# A minibinder against a bacterial transporter

The target was a bacterial transporter, or possibly one domain of it.

Target sequence: MPDKDVAPLMNEQQTREPLHGVTLEQIVKSLVEFYGWEELGKCLDIKCFTLNPSVKSSLKFLRKTPWARRKVEHLYLASKKSDV

Starting binder sequence: QSPEATAEQLTDQLILIEIMVGDGDPAAIKGVNELYDKAKKFNKEVAESAKKLLKILKENPKNPEEASKKELEELKKRIEKAAQ

Predicted structure:
């Protein structure tokens, strides 16, 4: 089940600063390269990563679906902290 | 699960289906099948609209966006109505 009631772990300003200059496309490509579509879909429980996923269709979905975009951005930031 | 939560899930599924139809991605058919299966347990009018959309997409593989435009809008309205 999607968890649309989960409050963002970070407010807009907190995600804006570390994501400055990073496009949503770069975020999705990075996560797909690291996790693969299957693991990414399992981790986030988002249908754009499980039903014939592509970067193109995922970007369109995420731009229309703020709750899903926030999950993706949060995972990206968490993965960058682990790499530091 | 409440009718409102189910309608939200169906709306998210429809967003992805619309993206796939606009991209000419035949996975839209699989997406509509999944939506139909969920709608059968939720609302008969939504399920009927999904089944009609499925037929339209199967019959119009070369121009699915134009052929389905009216029924995509109808399905969206029926999902919204079922949530009220």
């Amino acid at each position: 089940m999607p968890d649309k009631d989960v409050a963002p772990l970070m407010n807009e300003q907190q995600t804006r600063e570390p994501l400055h200059g990073v496009t949503l496309e770069q975020i999705v490509k990075s996560l797909v390269e690291f996790y693969g579509w299957e693991e990414l879909g399992k981790c986030l429980d988002i249908k754009c990563f499980t039903l014939n996923p592509s970067v193109k269709s995922s970007l369109k979905f995420l731009r229309k679906t703020p709750w899903a975009r926030r999950k993706v951005e949060h995972l990206y930031l968490a993965s960058k902290k682990s790499d530091v | 699960q409440s009718p409102e939560a189910t309608a939200e899930q169906l709306t998210d599924q429809l967003i992805l289906i619309e993206i796939m139809v606009g991209d000419g991605d035949p996975a839209a058919i699989k997406g509509v099948n999944e939506l139909y299966d969920k709608a059968k347990k939720f609302n008969k009018e939504v399920a009927e609209s999904a089944k009609k959309l499925l037929k339209i997409l199967k019959e119009n593989p070369k121009n699915p966006e134009e052929a389905s435009k009216k029924e995509l809008e109808e399905l969206k309205k029926r999902i919204e109505k079922a949530a009220q």

All structures and binding outcomes described here were computed, not measured.

## The nonpolar middle of helix 1

The first variant, L16P, replaced binder Leu16, which lay against Lys47, Cys48, Leu51 and Phe61 of the target. The mutation was expected to weaken the complex greatly, and the starting sequence remained the working design. No reliable binding arrangement emerged. Proline lacks both leucine's reach and a backbone amide hydrogen, so it probably disturbed packing and helix together.

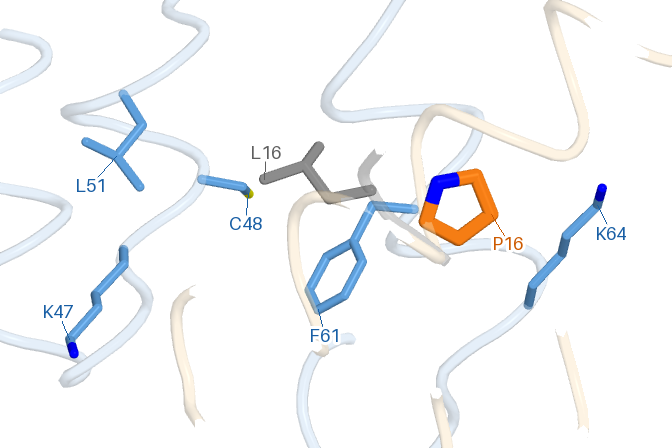
L16P beside target Lys47, Cys48, Leu51 and Phe61, with the old side chain in gray, the new one in orange and target residues in blue. Throughout, dashed lines are the polar contacts of just the one model drawn; the discussion ignores those that don't recur across predictions.

L16D put a carboxylate in place of the same leucine. The predicted effect on affinity was severely detrimental, and the binder could not be placed with confidence. Although target Lys47 offered an opposite charge, burying aspartate in this mostly nonpolar site would likely cost too much in lost hydration.

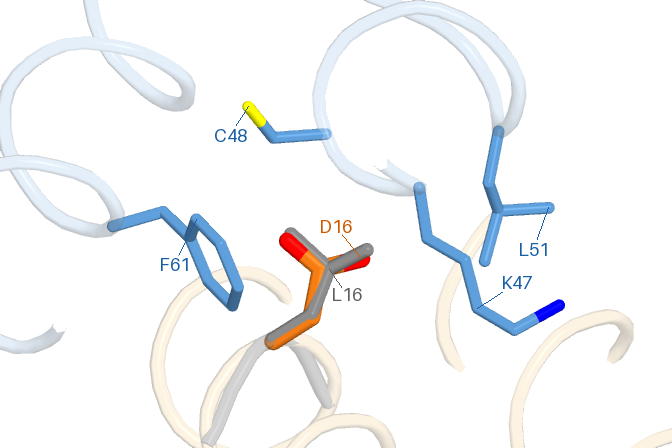
L16D, overlaid on the working design's pose, with target Lys47, Cys48, Leu51 and Phe61.

I15L altered binder Ile15, which touched target Phe61 and Lys64. Grafting it onto the working design left the modelled grip about the same, and it was not adopted. Leu15 met the same partners, suggesting that either branched isomer could cover the aromatic ring and the lysine's hydrocarbon stem.

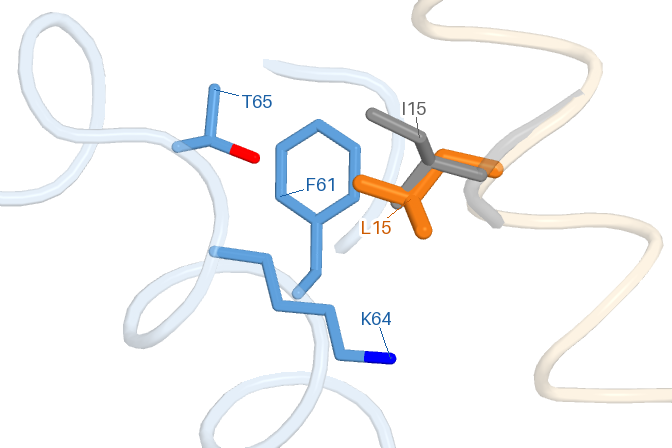
I15L with target Phe61, Lys64 and Thr65.

I19W enlarged binder Ile19, which rested on target Ser57, Lys60 and Phe61. It yielded a binder predicted to grip far less firmly than the working design. No dependable pose was found, perhaps because the rigid indole could not fit the space that isoleucine had filled.

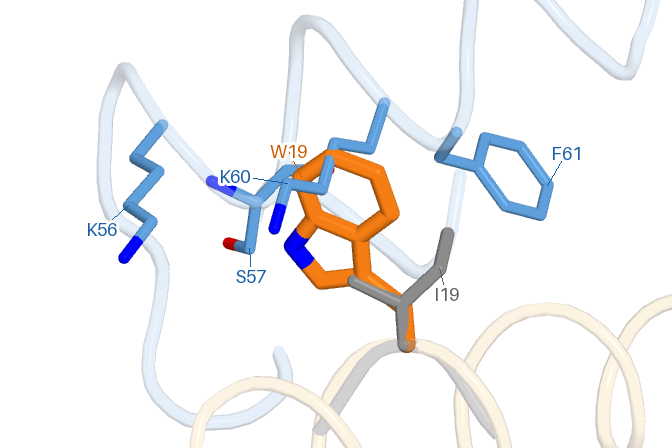
I19W, overlaid on the working design's pose, with target Lys56, Ser57, Lys60 and Phe61.

## The margins of the contact face

T11K changed binder Thr11, a helix 1 residue with no persistent target contact. The mutation was expected to strengthen the complex, and it entered the working design. Lys11 had no lasting partner either, so direct contacts did not explain the gain. Lysine favors helices more than threonine does and may have steadied this one.

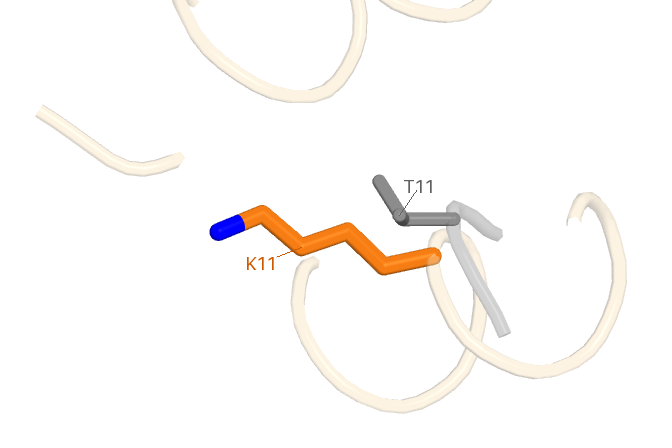
T11K, with no target residue near enough to draw.

K30W replaced binder Lys30, which leaned from helix 2 onto target Leu51. Its computed effect on affinity was strongly detrimental, and the complex lost its well-defined geometry. Tryptophan can pack well against leucine, but this site may have needed a slender, flexible chain whose tip could stay in water.

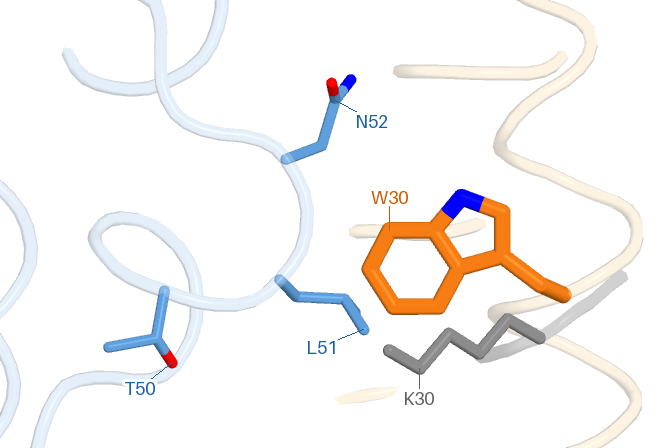
K30W with target Thr50, Leu51 and Asn52.

## The contact with target Trp67

D12Y replaced binder Asp12, which in the working design both touched target Trp67 and hydrogen-bonded to it. Adding this mutation greatly loosened the predicted grip and left no convincing pose. The large phenol probably could not put its oxygen where aspartate had accepted the bond.

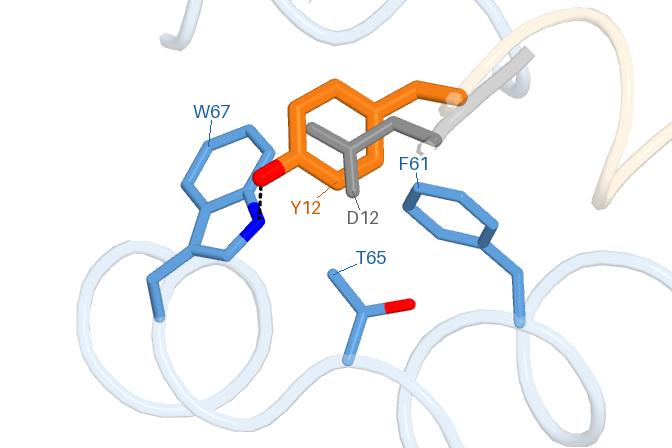
D12Y with target Phe61, Thr65 and Trp67.

D12S offered target Trp67 a small polar neighbor in place of the aspartate. The resulting binder was modelled as gripping far less firmly, and its placement was uncertain. Excess bulk could not explain this loss. Serine may have lacked the necessary reach or charge.

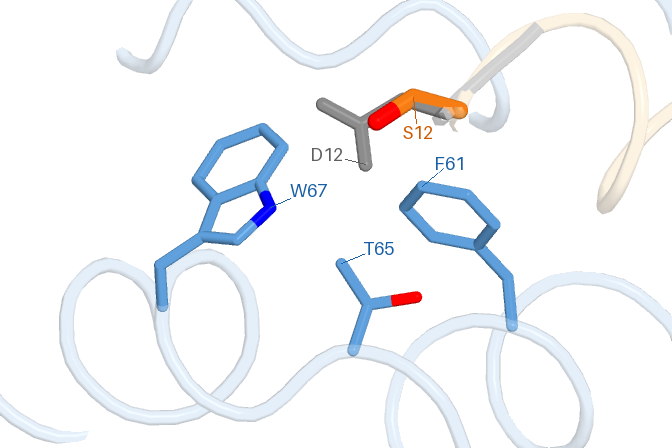
D12S with target Phe61, Thr65 and Trp67.

D12L kept roughly the shape of the aspartate beside target Trp67 but made it nonpolar. It was expected to weaken the complex sharply, and no trustworthy pose resulted. A leucine side chain cannot accept a hydrogen bond, and nonpolar contact with the indole was apparently no substitute.

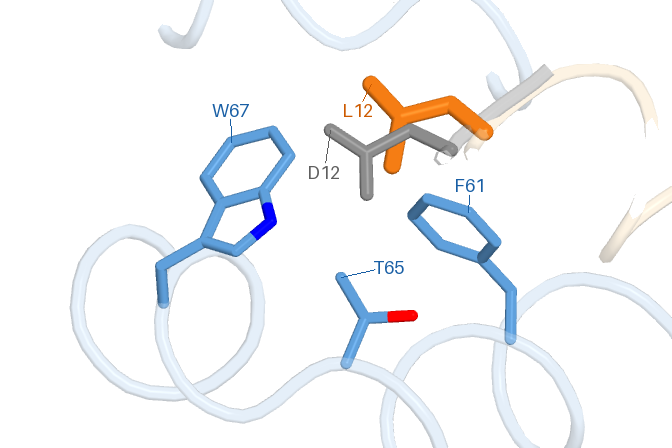
D12L with target Phe61, Thr65 and Trp67.

D12V exchanged the same aspartate for a smaller hydrocarbon. The predicted effect on affinity was again heavily detrimental, with no settled binding mode. Like leucine, valine removed the carboxylate, which was the likely common cause.

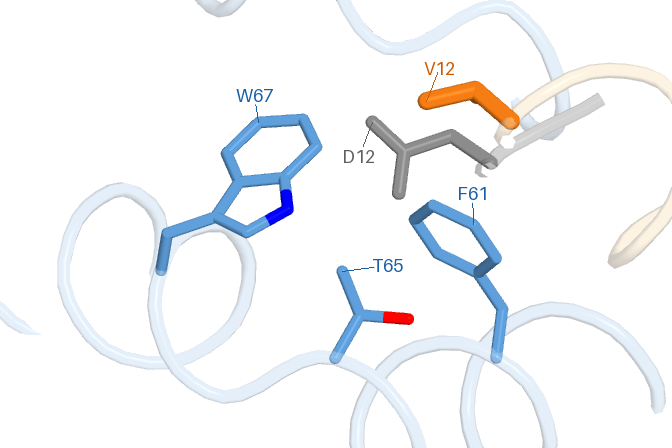
D12V with target Phe61, Thr65 and Trp67.

D12E moved the carboxylate that had bonded to target Trp67 outward by one methylene. Grafted onto the working design, it loosened the computed grip greatly. Glu12 lay against target Lys47, Phe61 and Trp67, but its hydrogen bond now went to the backbone of Lys47. Charge alone thus seemed insufficient, and the series pointed to a carboxylate held at aspartate's particular length.

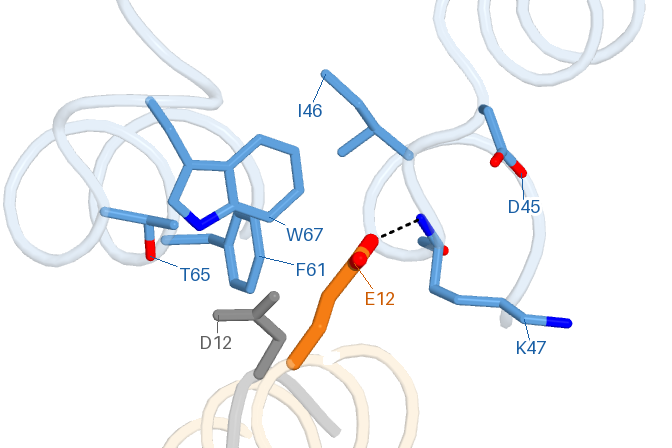
D12E with nearby target residues, including Lys47, Phe61, Thr65 and Trp67.

## The surface around target Lys60 and Phe61

D23E lengthened binder Asp23, which formed a salt bridge with target Lys60. It yielded a binder predicted to hold the target far less firmly. Glu23 kept the bridge, rested against Lys60 and hydrogen-bonded to target Ser57, while binder Met20 gained contact with target Asn52. These added contacts did not explain the loss, though the longer chain may have been costlier to fix in place.

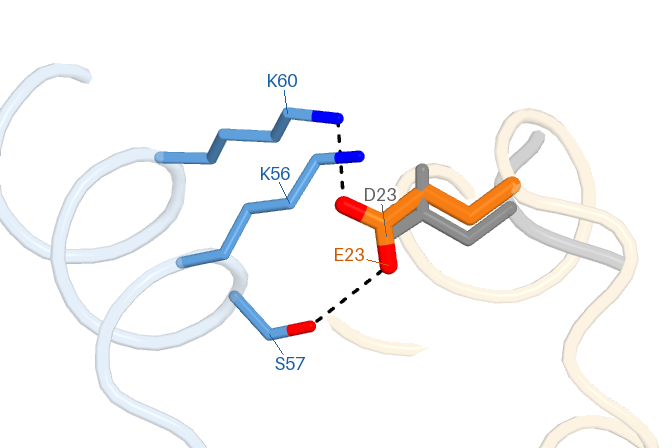
D23E with target Lys56, Ser57 and Lys60.

I15M put an unbranched chain where binder Ile15 met target Phe61 and Lys64. The complex was expected to be much weaker, and no reliable pose was obtained. Since leucine had been tolerated, the site appeared to prefer a compact, branched hydrocarbon to flexible methionine.

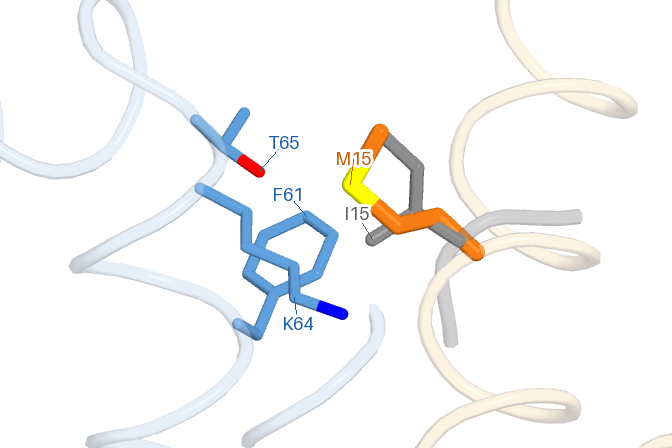
I15M with target Phe61, Lys64 and Thr65.

L16Q introduced an amide where binder Leu16 touched target Lys47, Cys48, Leu51 and Phe61. The modelled effect on affinity was severely detrimental, and the binder's position became uncertain. Together with L16D, this suggested that the patch disfavored polar groups whether charged or neutral.

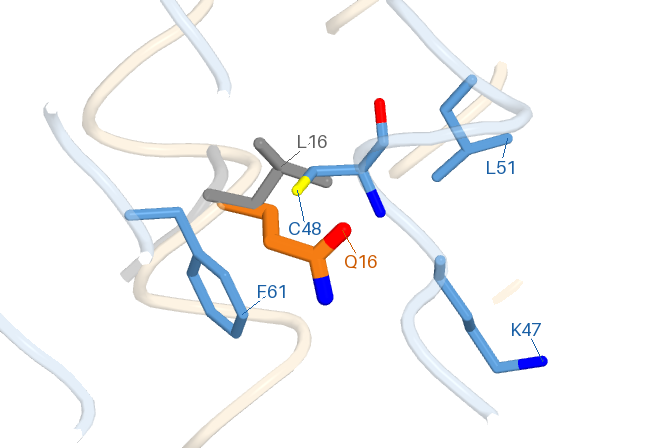
L16Q with target Lys47, Cys48, Leu51 and Phe61.

## Helix 2 and the target's Leu51–Asn52 loop

K38L changed binder Lys38, a helix 2 residue without a steady partner on the target. Grafting it onto the working design improved the predicted grip, and it was kept alongside T11K. Leu38 made no lasting target contact, and binder Gln13 ceased to touch target Lys47. The contacts left the gain unexplained, although better packing within the binder was one possibility.

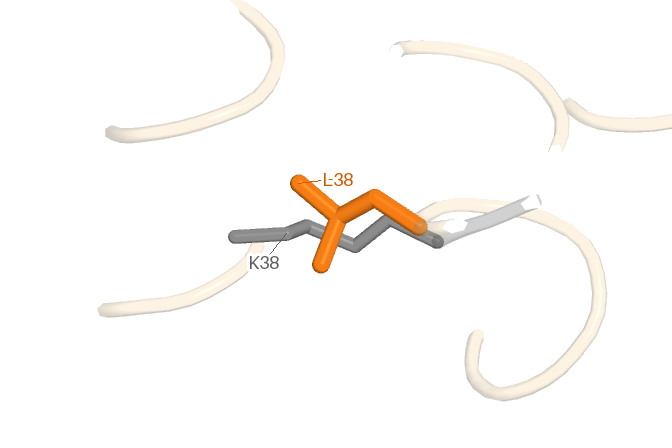
K38L, with no target residue near enough to draw.

A27Q extended binder Ala27, whose methyl group sat against target Asn52. This gave a binder computed to grip far less firmly. Gln27 lost that contact and only grazed target Leu51, suggesting that a small residue let helix 2 approach the loop closely.

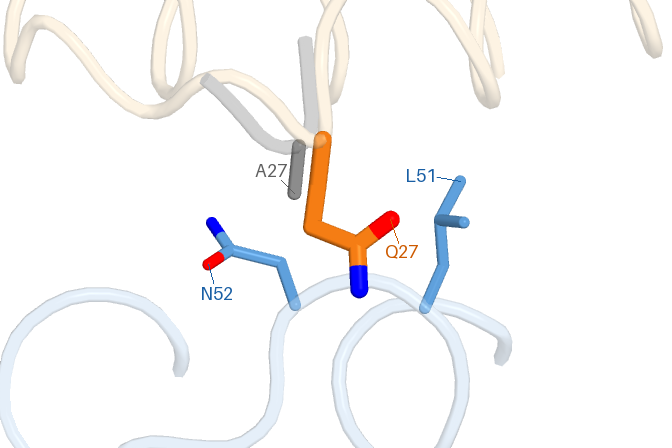
A27Q with target Leu51 and Asn52.

M20F replaced binder Met20, which reached from helix 1 to target Leu51. The mutation was expected to strengthen the complex, and it joined the working design. Phe20 touched both Leu51 and Asn52 of the target. Its flat ring probably covered more of the loop while giving up less flexibility on binding.

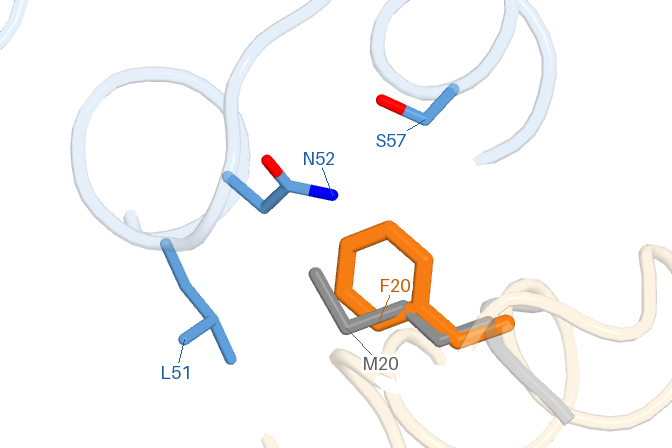
M20F with target Leu51, Asn52 and Ser57.

L16I shifted the branch point of binder Leu16, still seated against target Lys47, Cys48, Leu51 and Phe61. The predicted effect on affinity was strongly detrimental. Ile16 kept the other partners but lost Leu51, and a salt bridge that the working design made between binder Glu34 and target Lys47 also disappeared. The site apparently required leucine's shape as well as its nonpolar character.

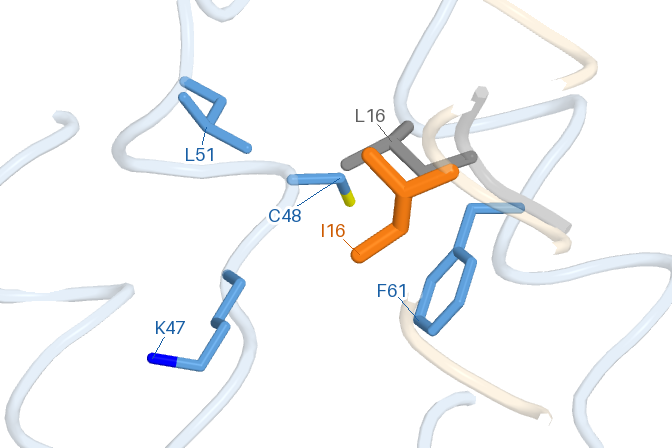
L16I with target Lys47, Cys48, Leu51 and Phe61.

L35F enlarged binder Leu35, which had no consistent target contact from its place on helix 2. Adding it left the modelled grip essentially unchanged, and it was not carried forward. Phe35 likewise did not engage the target, and the binder seemed to accommodate either nonpolar residue.

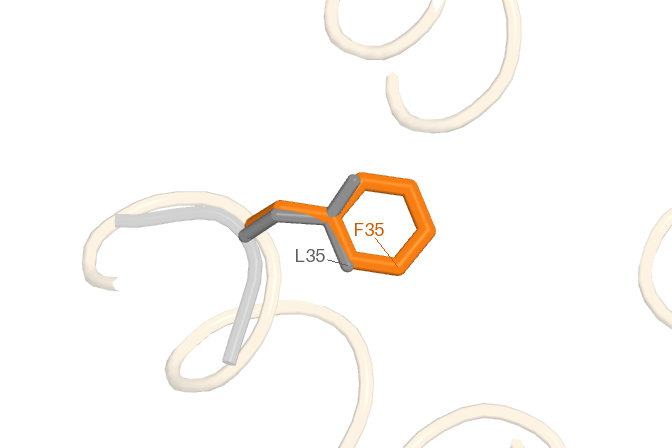
L35F, with no target residue near enough to draw.

## The interface as a whole

The best design was T11K/K38L/M20F. It had a confidently modelled interface and was predicted to bind far better than the starting design.

Final binder sequence: QSPEATAEQLKDQLILIEIFVGDGDPAAIKGVNELYDLAKKFNKEVAESAKKLLKILKENPKNPEEASKKELEELKKRIEKAAQ

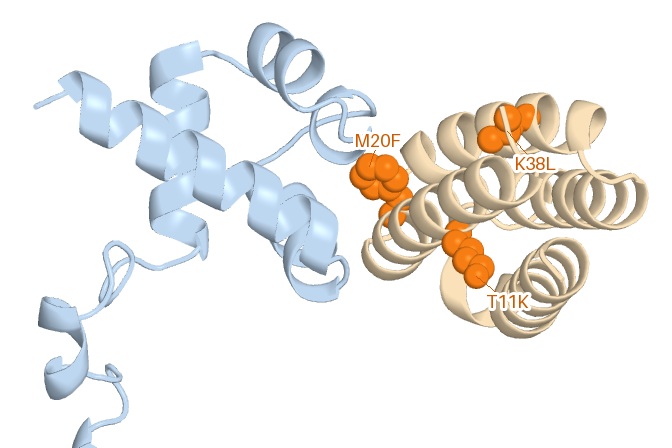
The final complex, with the target in pale blue, the binder in pale orange and side chains that differ from the start as orange spheres.

The predictions favored a closely fitted nonpolar patch on binder helix 1, gathered around target Phe61. It called for leucine at position 16, isoleucine or leucine at 15, and isoleucine rather than tryptophan at 19. Short acidic binder residues flanked it, with Asp12 hydrogen-bonded to target Trp67 and Asp23 paired with target Lys60.

Against the target's Leu51–Asn52 loop, the preferred binder residues were an aromatic Phe20, a small Ala27 and a flexible Lys30. Binder Asp25 also hydrogen-bonded to target Asn52, and binder Glu34 paired with target Lys47, though neither was varied. Away from direct contact, the predictions favored Lys11 and Leu38 in the binder.

The changes to avoid, by these predictions, were proline or polar groups at position 16, loss of the aspartate at 12, and added bulk at 19, 27 or 30. Even the conservative D12E, D23E, I15M and L16I carried large computed penalties, so this target appeared to select for side-chain length and branching as well as chemical class.